The target is an ornithine carbamoyltransferase from Actinomycetes, possibly a single domain of the enzyme. The binder, a nanobody, is modelled against a site made largely of loops, with charged, polar and hydrophobic side chains. All structures and binding effects described here are computed, and none is measured.

Target sequence: MTRHFLRDDDLSPPEQAEILQLAAELKKDPLSHRPLEGPRGVAVIFDKTSTRTRFSFEMGIAQLGGHAVVVDARSTQLGRDETLGDTAKVLSRYVDAIVWRTFGQDRLTAMAAAATVPVVNALSDQFHPCQVLADLQTITERKGSLPGLKLSYFGDGANNMAHSLLLGGATAGIHVTIAAPGTFAPTTRCGSPPKGAPRPPARP

Starting nanobody: QVQLQESGGGLVQAGGSLRLSCVASGRTVSDLDNVWFRQAPGKERKFVAAIYDDDTDYAESVKGRFTISRDNAKNTVHLQMNSLKPEDTAVYYCHSEDDDTHYSYWGKGTQVTVSS

Residues are numbered sequentially along each chain, not by an antibody scheme. Every substitution is in the nanobody, and each mutant is compared with the baseline, the best design up to that point.

Asp53Thr/Thr56Val, in CDR2, is predicted to weaken binding. Residue 53 only grazes target Lys48 as either Asp or Thr, and residue 56 has no lasting contact in either form. The contacts do not explain the loss, and neither substitution is kept.

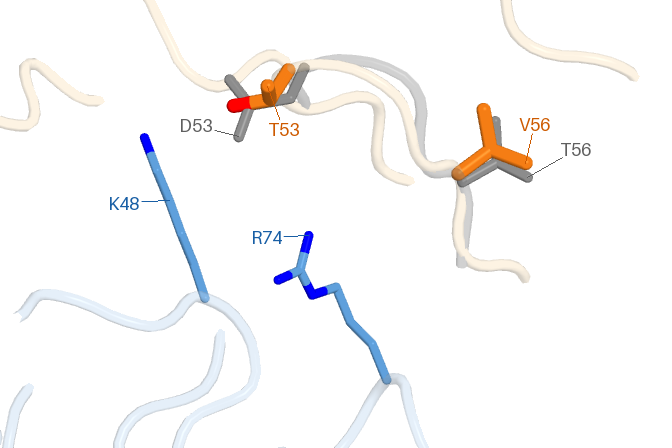
Asp53Thr/Thr56Val near target Lys48 and Arg74, with old side chains gray, new ones orange and target residues blue. Here and below, any dashes link polar atoms that lie close in one sampled model; the discussion ignores those that don't recur across predictions.

Asp53Thr/Tyr103Asn also lowers predicted binding and is dropped. Thr53 loses its faint contact with target Lys48, while Asn103 in CDR3 stays marginal, brushing target Tyr153, Asp156 and Asn159. Binder Tyr52 loses its hydrogen bond to the backbone of target Asp47, which may contribute.

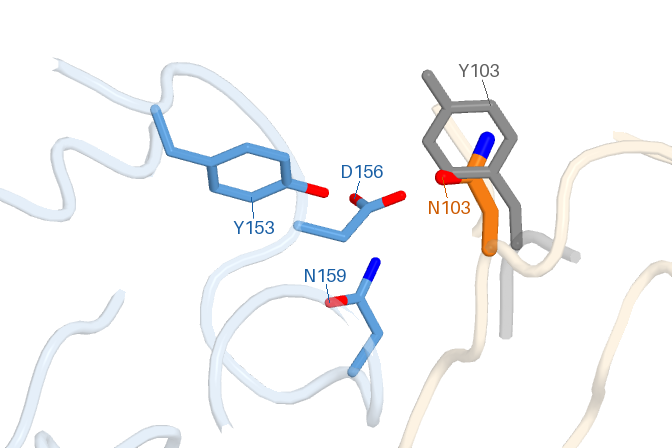
Tyr103Asn with target Tyr153, Asp156 and Asn159.

Ser104Asn/Tyr105Asp, in CDR3, leaves predicted binding about the same. Asn104 retains the serine's hydrogen bond to the backbone of target Asn160 and adds one to that of Asp125. Asp105, however, puts a negative charge beside target Asp156, which the tyrosine merely brushed. The effects may cancel, and the baseline stands.

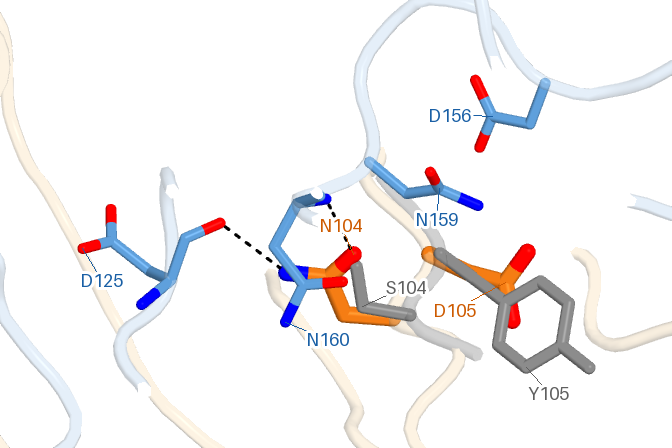
Ser104Asn/Tyr105Asp with target Asp125, Asp156, Asn159 and Asn160.

Asp53Gly makes little difference to predicted binding and is not adopted. It removes only a glancing contact with target Lys48, so this side chain appears to contribute little here.

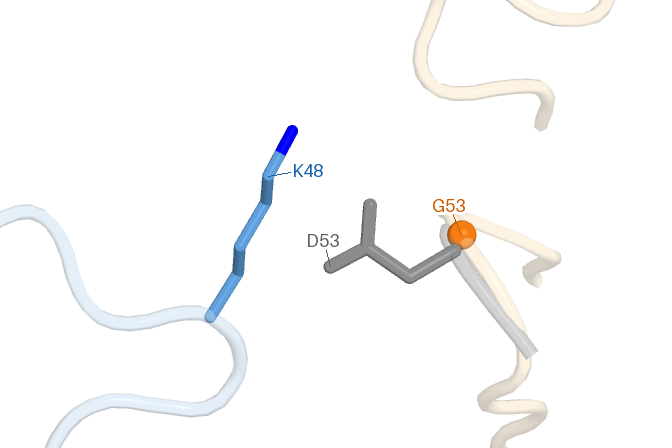
Asp53Gly beside target Lys48.

Tyr52Trp/Ser104Gln is predicted to strengthen binding and becomes the baseline. Trp52 in CDR2 still lies against target Asp47, Lys48 and Phe103, but lacks the tyrosine's hydrogen bond. Gln104 hydrogen-bonds to the backbones of both Asp125 and Asn160 on the target and packs more widely than serine. The pose shifts, bringing binder Glu60 against target Thr83. The longer amide plausibly suits these loops, although neither substitution is tested alone.

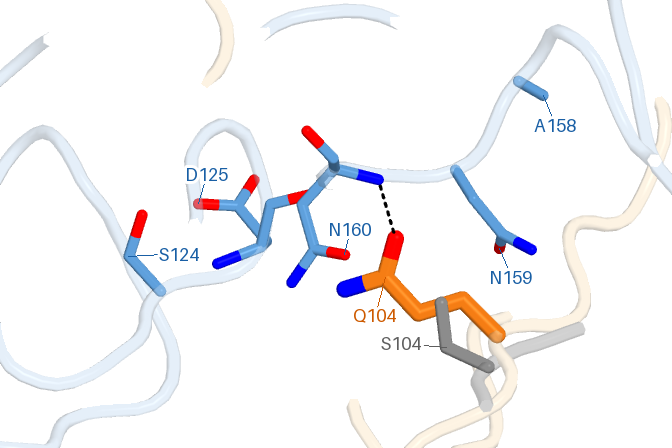
Ser104Gln with target Ser124, Asp125, Ala158, Asn159 and Asn160.

Weaker binding is predicted for Asp99Tyr, in CDR3, and it is set aside. In the current baseline, Asp99 forms a salt bridge with target Lys48, whereas tyrosine only rests against it. The pose moves and gains contacts with target Arg74 and Arg80, but these apparently do not replace the charge pair.

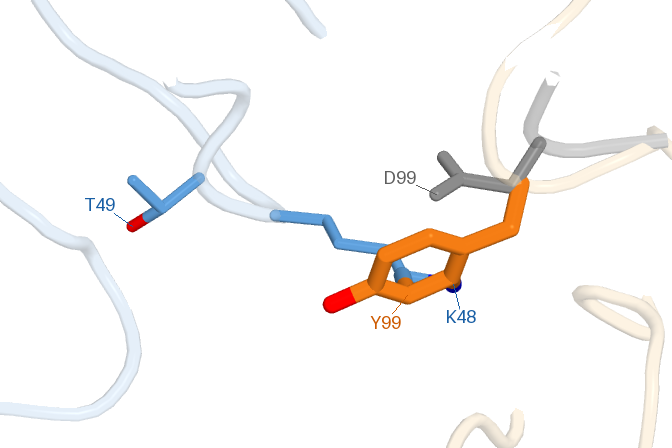
Asp99Tyr with target Lys48 and Thr49.

His102Asp, also in CDR3, strengthens predicted binding and is carried forward. The histidine hardly reaches target Leu123, while the aspartate sits against it and forms a salt bridge with target Arg101. As the pose adjusts, binder Glu97 meets target Phe103 and Gln104 gains a hydrogen bond to the backbone of target Ser124. Pairing an acid with the arginine is the likely source of the gain.

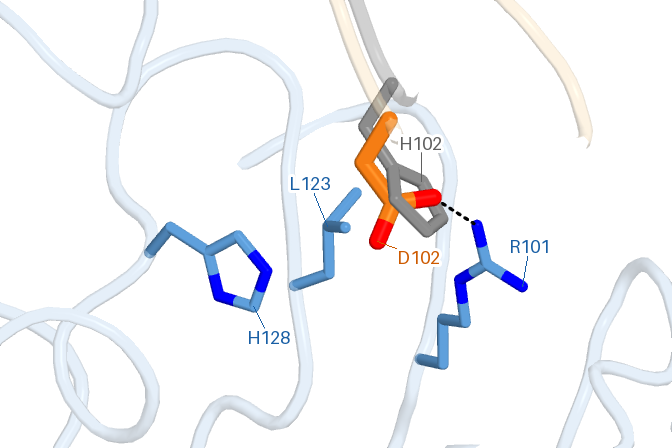
His102Asp with target Arg101, Leu123 and His128.

Asp33Leu/Trp52Asp is predicted to weaken binding greatly and is discarded. Leu33 in CDR1 keeps the contacts with target Lys48 and Phe103 but gives up the salt bridge to Lys48. Asp52 takes over that bridge, at the cost of the ring that covered both residues. Binder Asp55 also loses its salt bridge to target Arg74, and Glu97 leaves target Phe103. Charge at position 52 may be a poor replacement for aromatic packing.

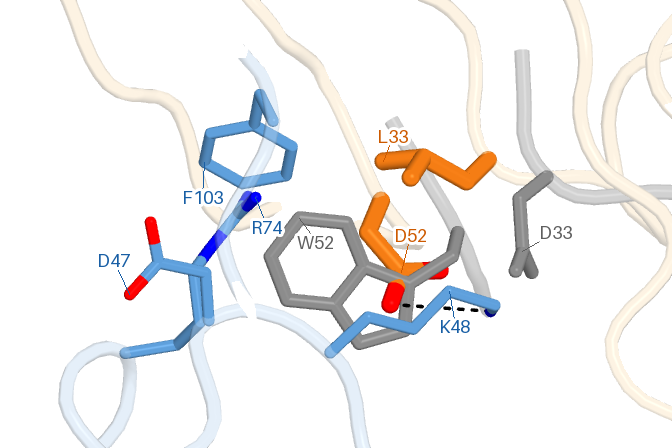
Asp33Leu/Trp52Asp with target Asp47, Lys48, Arg74 and Phe103.

With Val35Met/Ala50Phe, predicted binding falls sharply, and the baseline is retained. Val35 in CDR1 and Ala50 in CDR2 both touch target Phe103, and larger side chains may leave that ring too little room. The mutant cannot be placed reliably on the target, so crowding remains an inference.

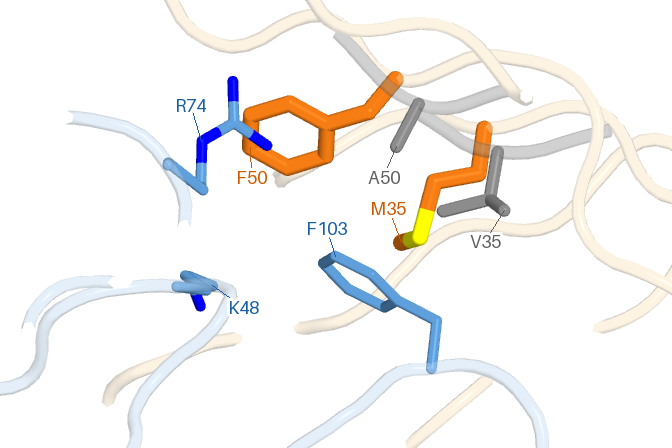
Val35Met/Ala50Phe with target Lys48, Arg74 and Phe103.

Asp33Tyr/Asp99Met is likewise predicted to weaken binding severely and is not kept. Both aspartates pair with target Lys48 in the baseline, so the mutant removes both charges while adding bulk near target Phe103. Either could matter, but the modelled pose is too uncertain to show new contacts.

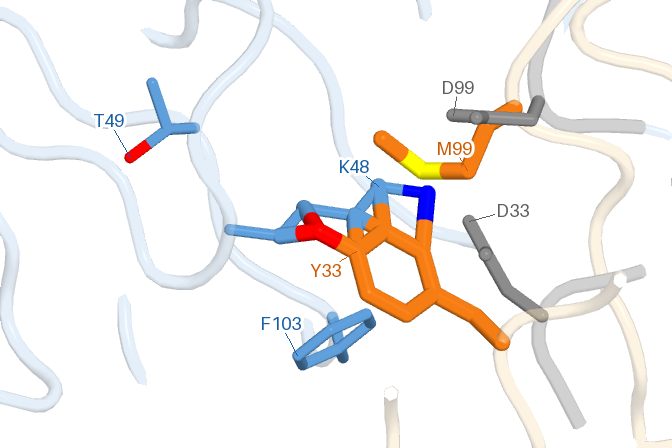
Asp33Tyr/Asp99Met with target Lys48, Thr49 and Phe103.

Asp53Gly, tested on the present baseline, is again about neutral for predicted binding and is left out. Neither residue makes a stable target contact. Binder Glu97 loses touch with target Phe103, at no evident cost.

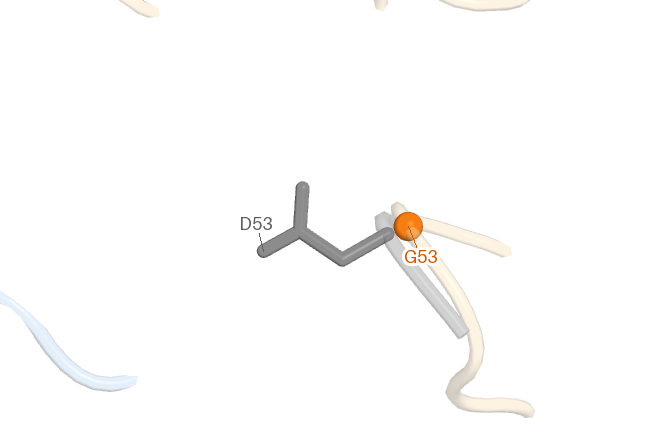
Asp53Gly, with no target residue near enough to be drawn.

A large loss of predicted binding follows Trp52Asp/Asp102His, which is dropped. It removes the ring lying against target Lys48 and Phe103, along with the acid paired with target Arg101, and no dependable pose emerges. Earlier designs dock with His102, which casts suspicion on Asp52 or on the combination.

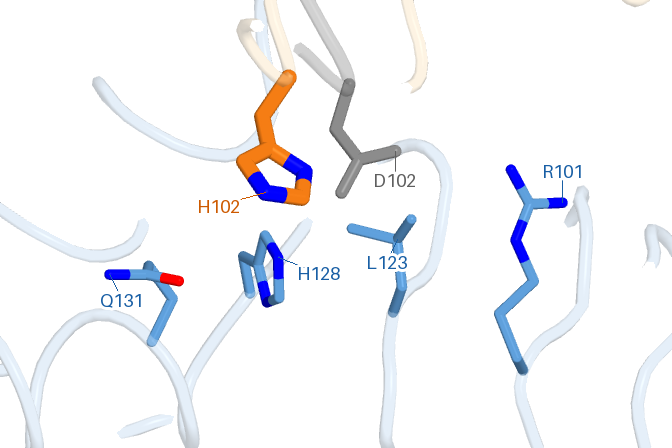
Asp102His with target Arg101, Leu123, His128 and Gln131.

Gln104Arg is predicted to weaken binding greatly, so glutamine stays. Its hydrogen bonds to the backbones of target Ser124, Asp125 and Asn160 disappear, and the arginine lies against target Leu123, close to the like charge of Arg101. Binder Phe37, Asp102 and Trp106 each lose a packing contact too. Repulsion and lost hydrogen bonds probably both contribute.

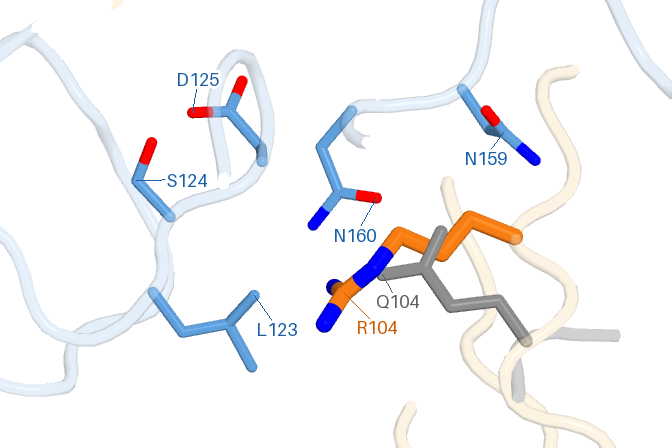
Gln104Arg with target Leu123, Ser124, Asp125, Asn159 and Asn160.

Asp99Ile reduces predicted binding and is not retained. The salt bridge to target Lys48 gives way to a faint contact. Together with the tyrosine result, this suggests that a hydrophobic side chain cannot stand in for the acid.

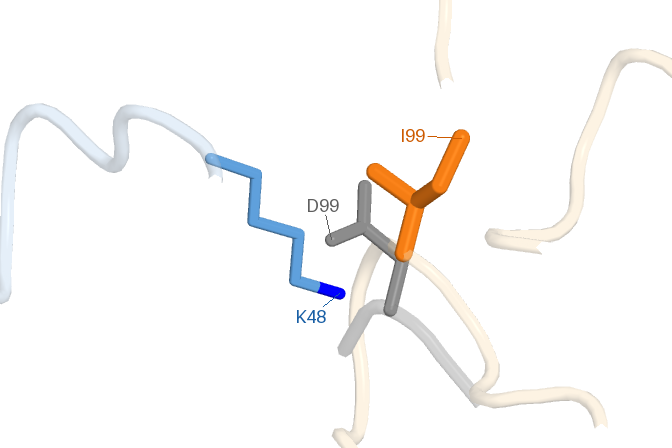
Asp99Ile beside target Lys48.

For Asp57Arg, in CDR2, much weaker binding is predicted, and the baseline holds. Asp57 lies near the like charge of target Asp47 but forms a salt bridge with target Arg107. Arginine exchanges both for a hydrogen bond to the backbone of target Ala73. Elsewhere, binder Glu97 moves from target Phe103 to Arg101, and Gln104 loses its bond to target Asp125. The Arg107 bridge seems to outweigh the nearby repulsion.

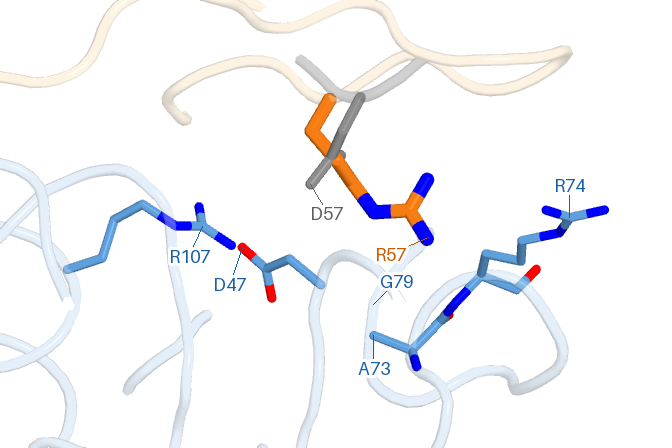
Asp57Arg with target Asp47, Ala73, Arg74, Gly79 and Arg107.

Asp100Asn/Asp102Tyr, in CDR3, is predicted to weaken binding substantially and is discarded. Residue 100 loses a backbone hydrogen bond to target Arg52. Tyr102 stays against target Leu123 and hydrogen-bonds to Ser50, but forfeits the Arg101 salt bridge, and binder Gln104 loses its bond to target Ser124. The result fits a preference for aspartate at 102, though Asn100 may share responsibility.

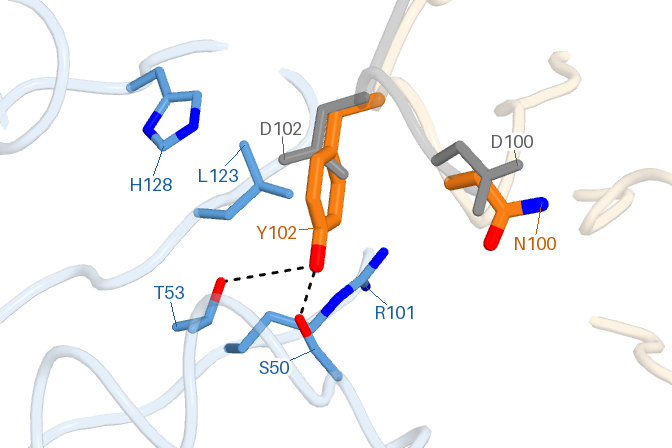
Asp100Asn/Asp102Tyr with target Ser50, Thr53, Arg101, Leu123 and His128.

Asp33Ala/Trp52Tyr is predicted to strengthen binding and becomes the baseline. Ala33 still touches target Lys48 and Phe103 without the salt bridge, and the restored Tyr52 rests on Lys48 alone. Binder Glu97 gains a salt bridge to target Arg101, and the backbone of binder Asp98 hydrogen-bonds to target Lys48. The smaller side chains may let CDR3 settle better, but their effects cannot be separated. The salt bridge from position 33 is dispensable in this combination.

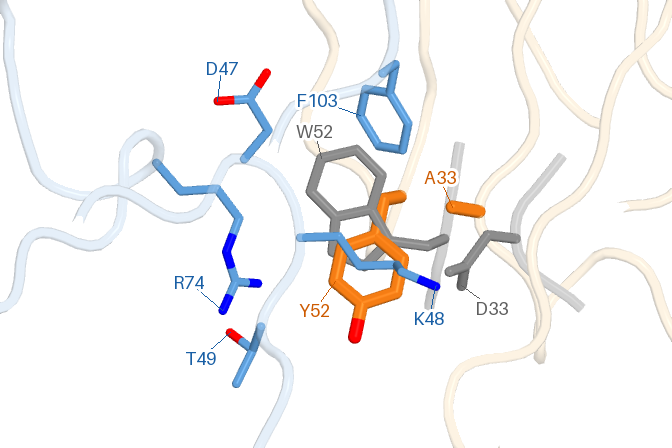
Asp33Ala/Trp52Tyr with target Asp47, Lys48, Thr49, Arg74 and Phe103.

Predicted binding is essentially unchanged by Asp55Ser, in CDR2, which is not adopted. Serine stays against target Arg74 but loses the salt bridge. Binder Asp53 also pairs with that arginine in this baseline, which may make the loss tolerable.

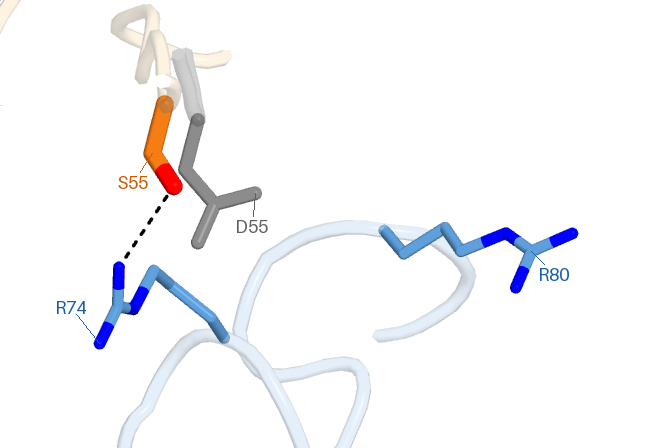
Asp55Ser with target Arg74 and Arg80.

The best design overall carries Asp33Ala/His102Asp/Ser104Gln, with position 52 back at its original tyrosine. It is predicted to bind far more strongly than the starting nanobody, and its interface is modelled with confidence.

Final nanobody: QVQLQESGGGLVQAGGSLRLSCVASGRTVSDLANVWFRQAPGKERKFVAAIYDDDTDYAESVKGRFTISRDNAKNTVHLQMNSLKPEDTAVYYCHSEDDDTDYQYWGKGTQVTVSS

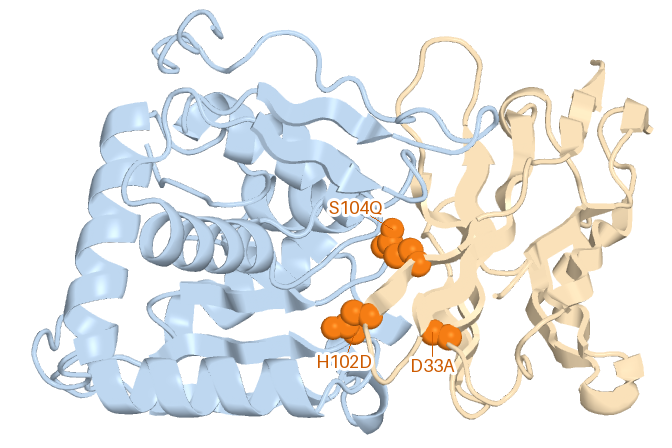
The final complex, with the target pale blue, the binder pale orange and side chains that differ from the start as orange spheres.

The predictions favor a binder that encloses target Phe103 and offers acids to the basic residues around it. Compact side chains at binder positions 33, 35 and 50 meet that ring, along with framework Phe37 and Phe47, which are never varied. An aromatic residue at 52 lies against target Lys48. Binder Asp57 pairs with target Arg107, and Asp102 and Glu97 with target Arg101. At 104, a neutral amide such as glutamine reaches the target backbone around Ser124 and Asn160. Aspartate is preferred over hydrophobic residues at 99, although it is not among the final contacts, while 53 tolerates glycine and 55 serine.

The predictions disfavor arginine at 57 or 104. On the less direct evidence of paired substitutions, they also argue against aspartate at 52 and bulky side chains at 33, 35 and 50.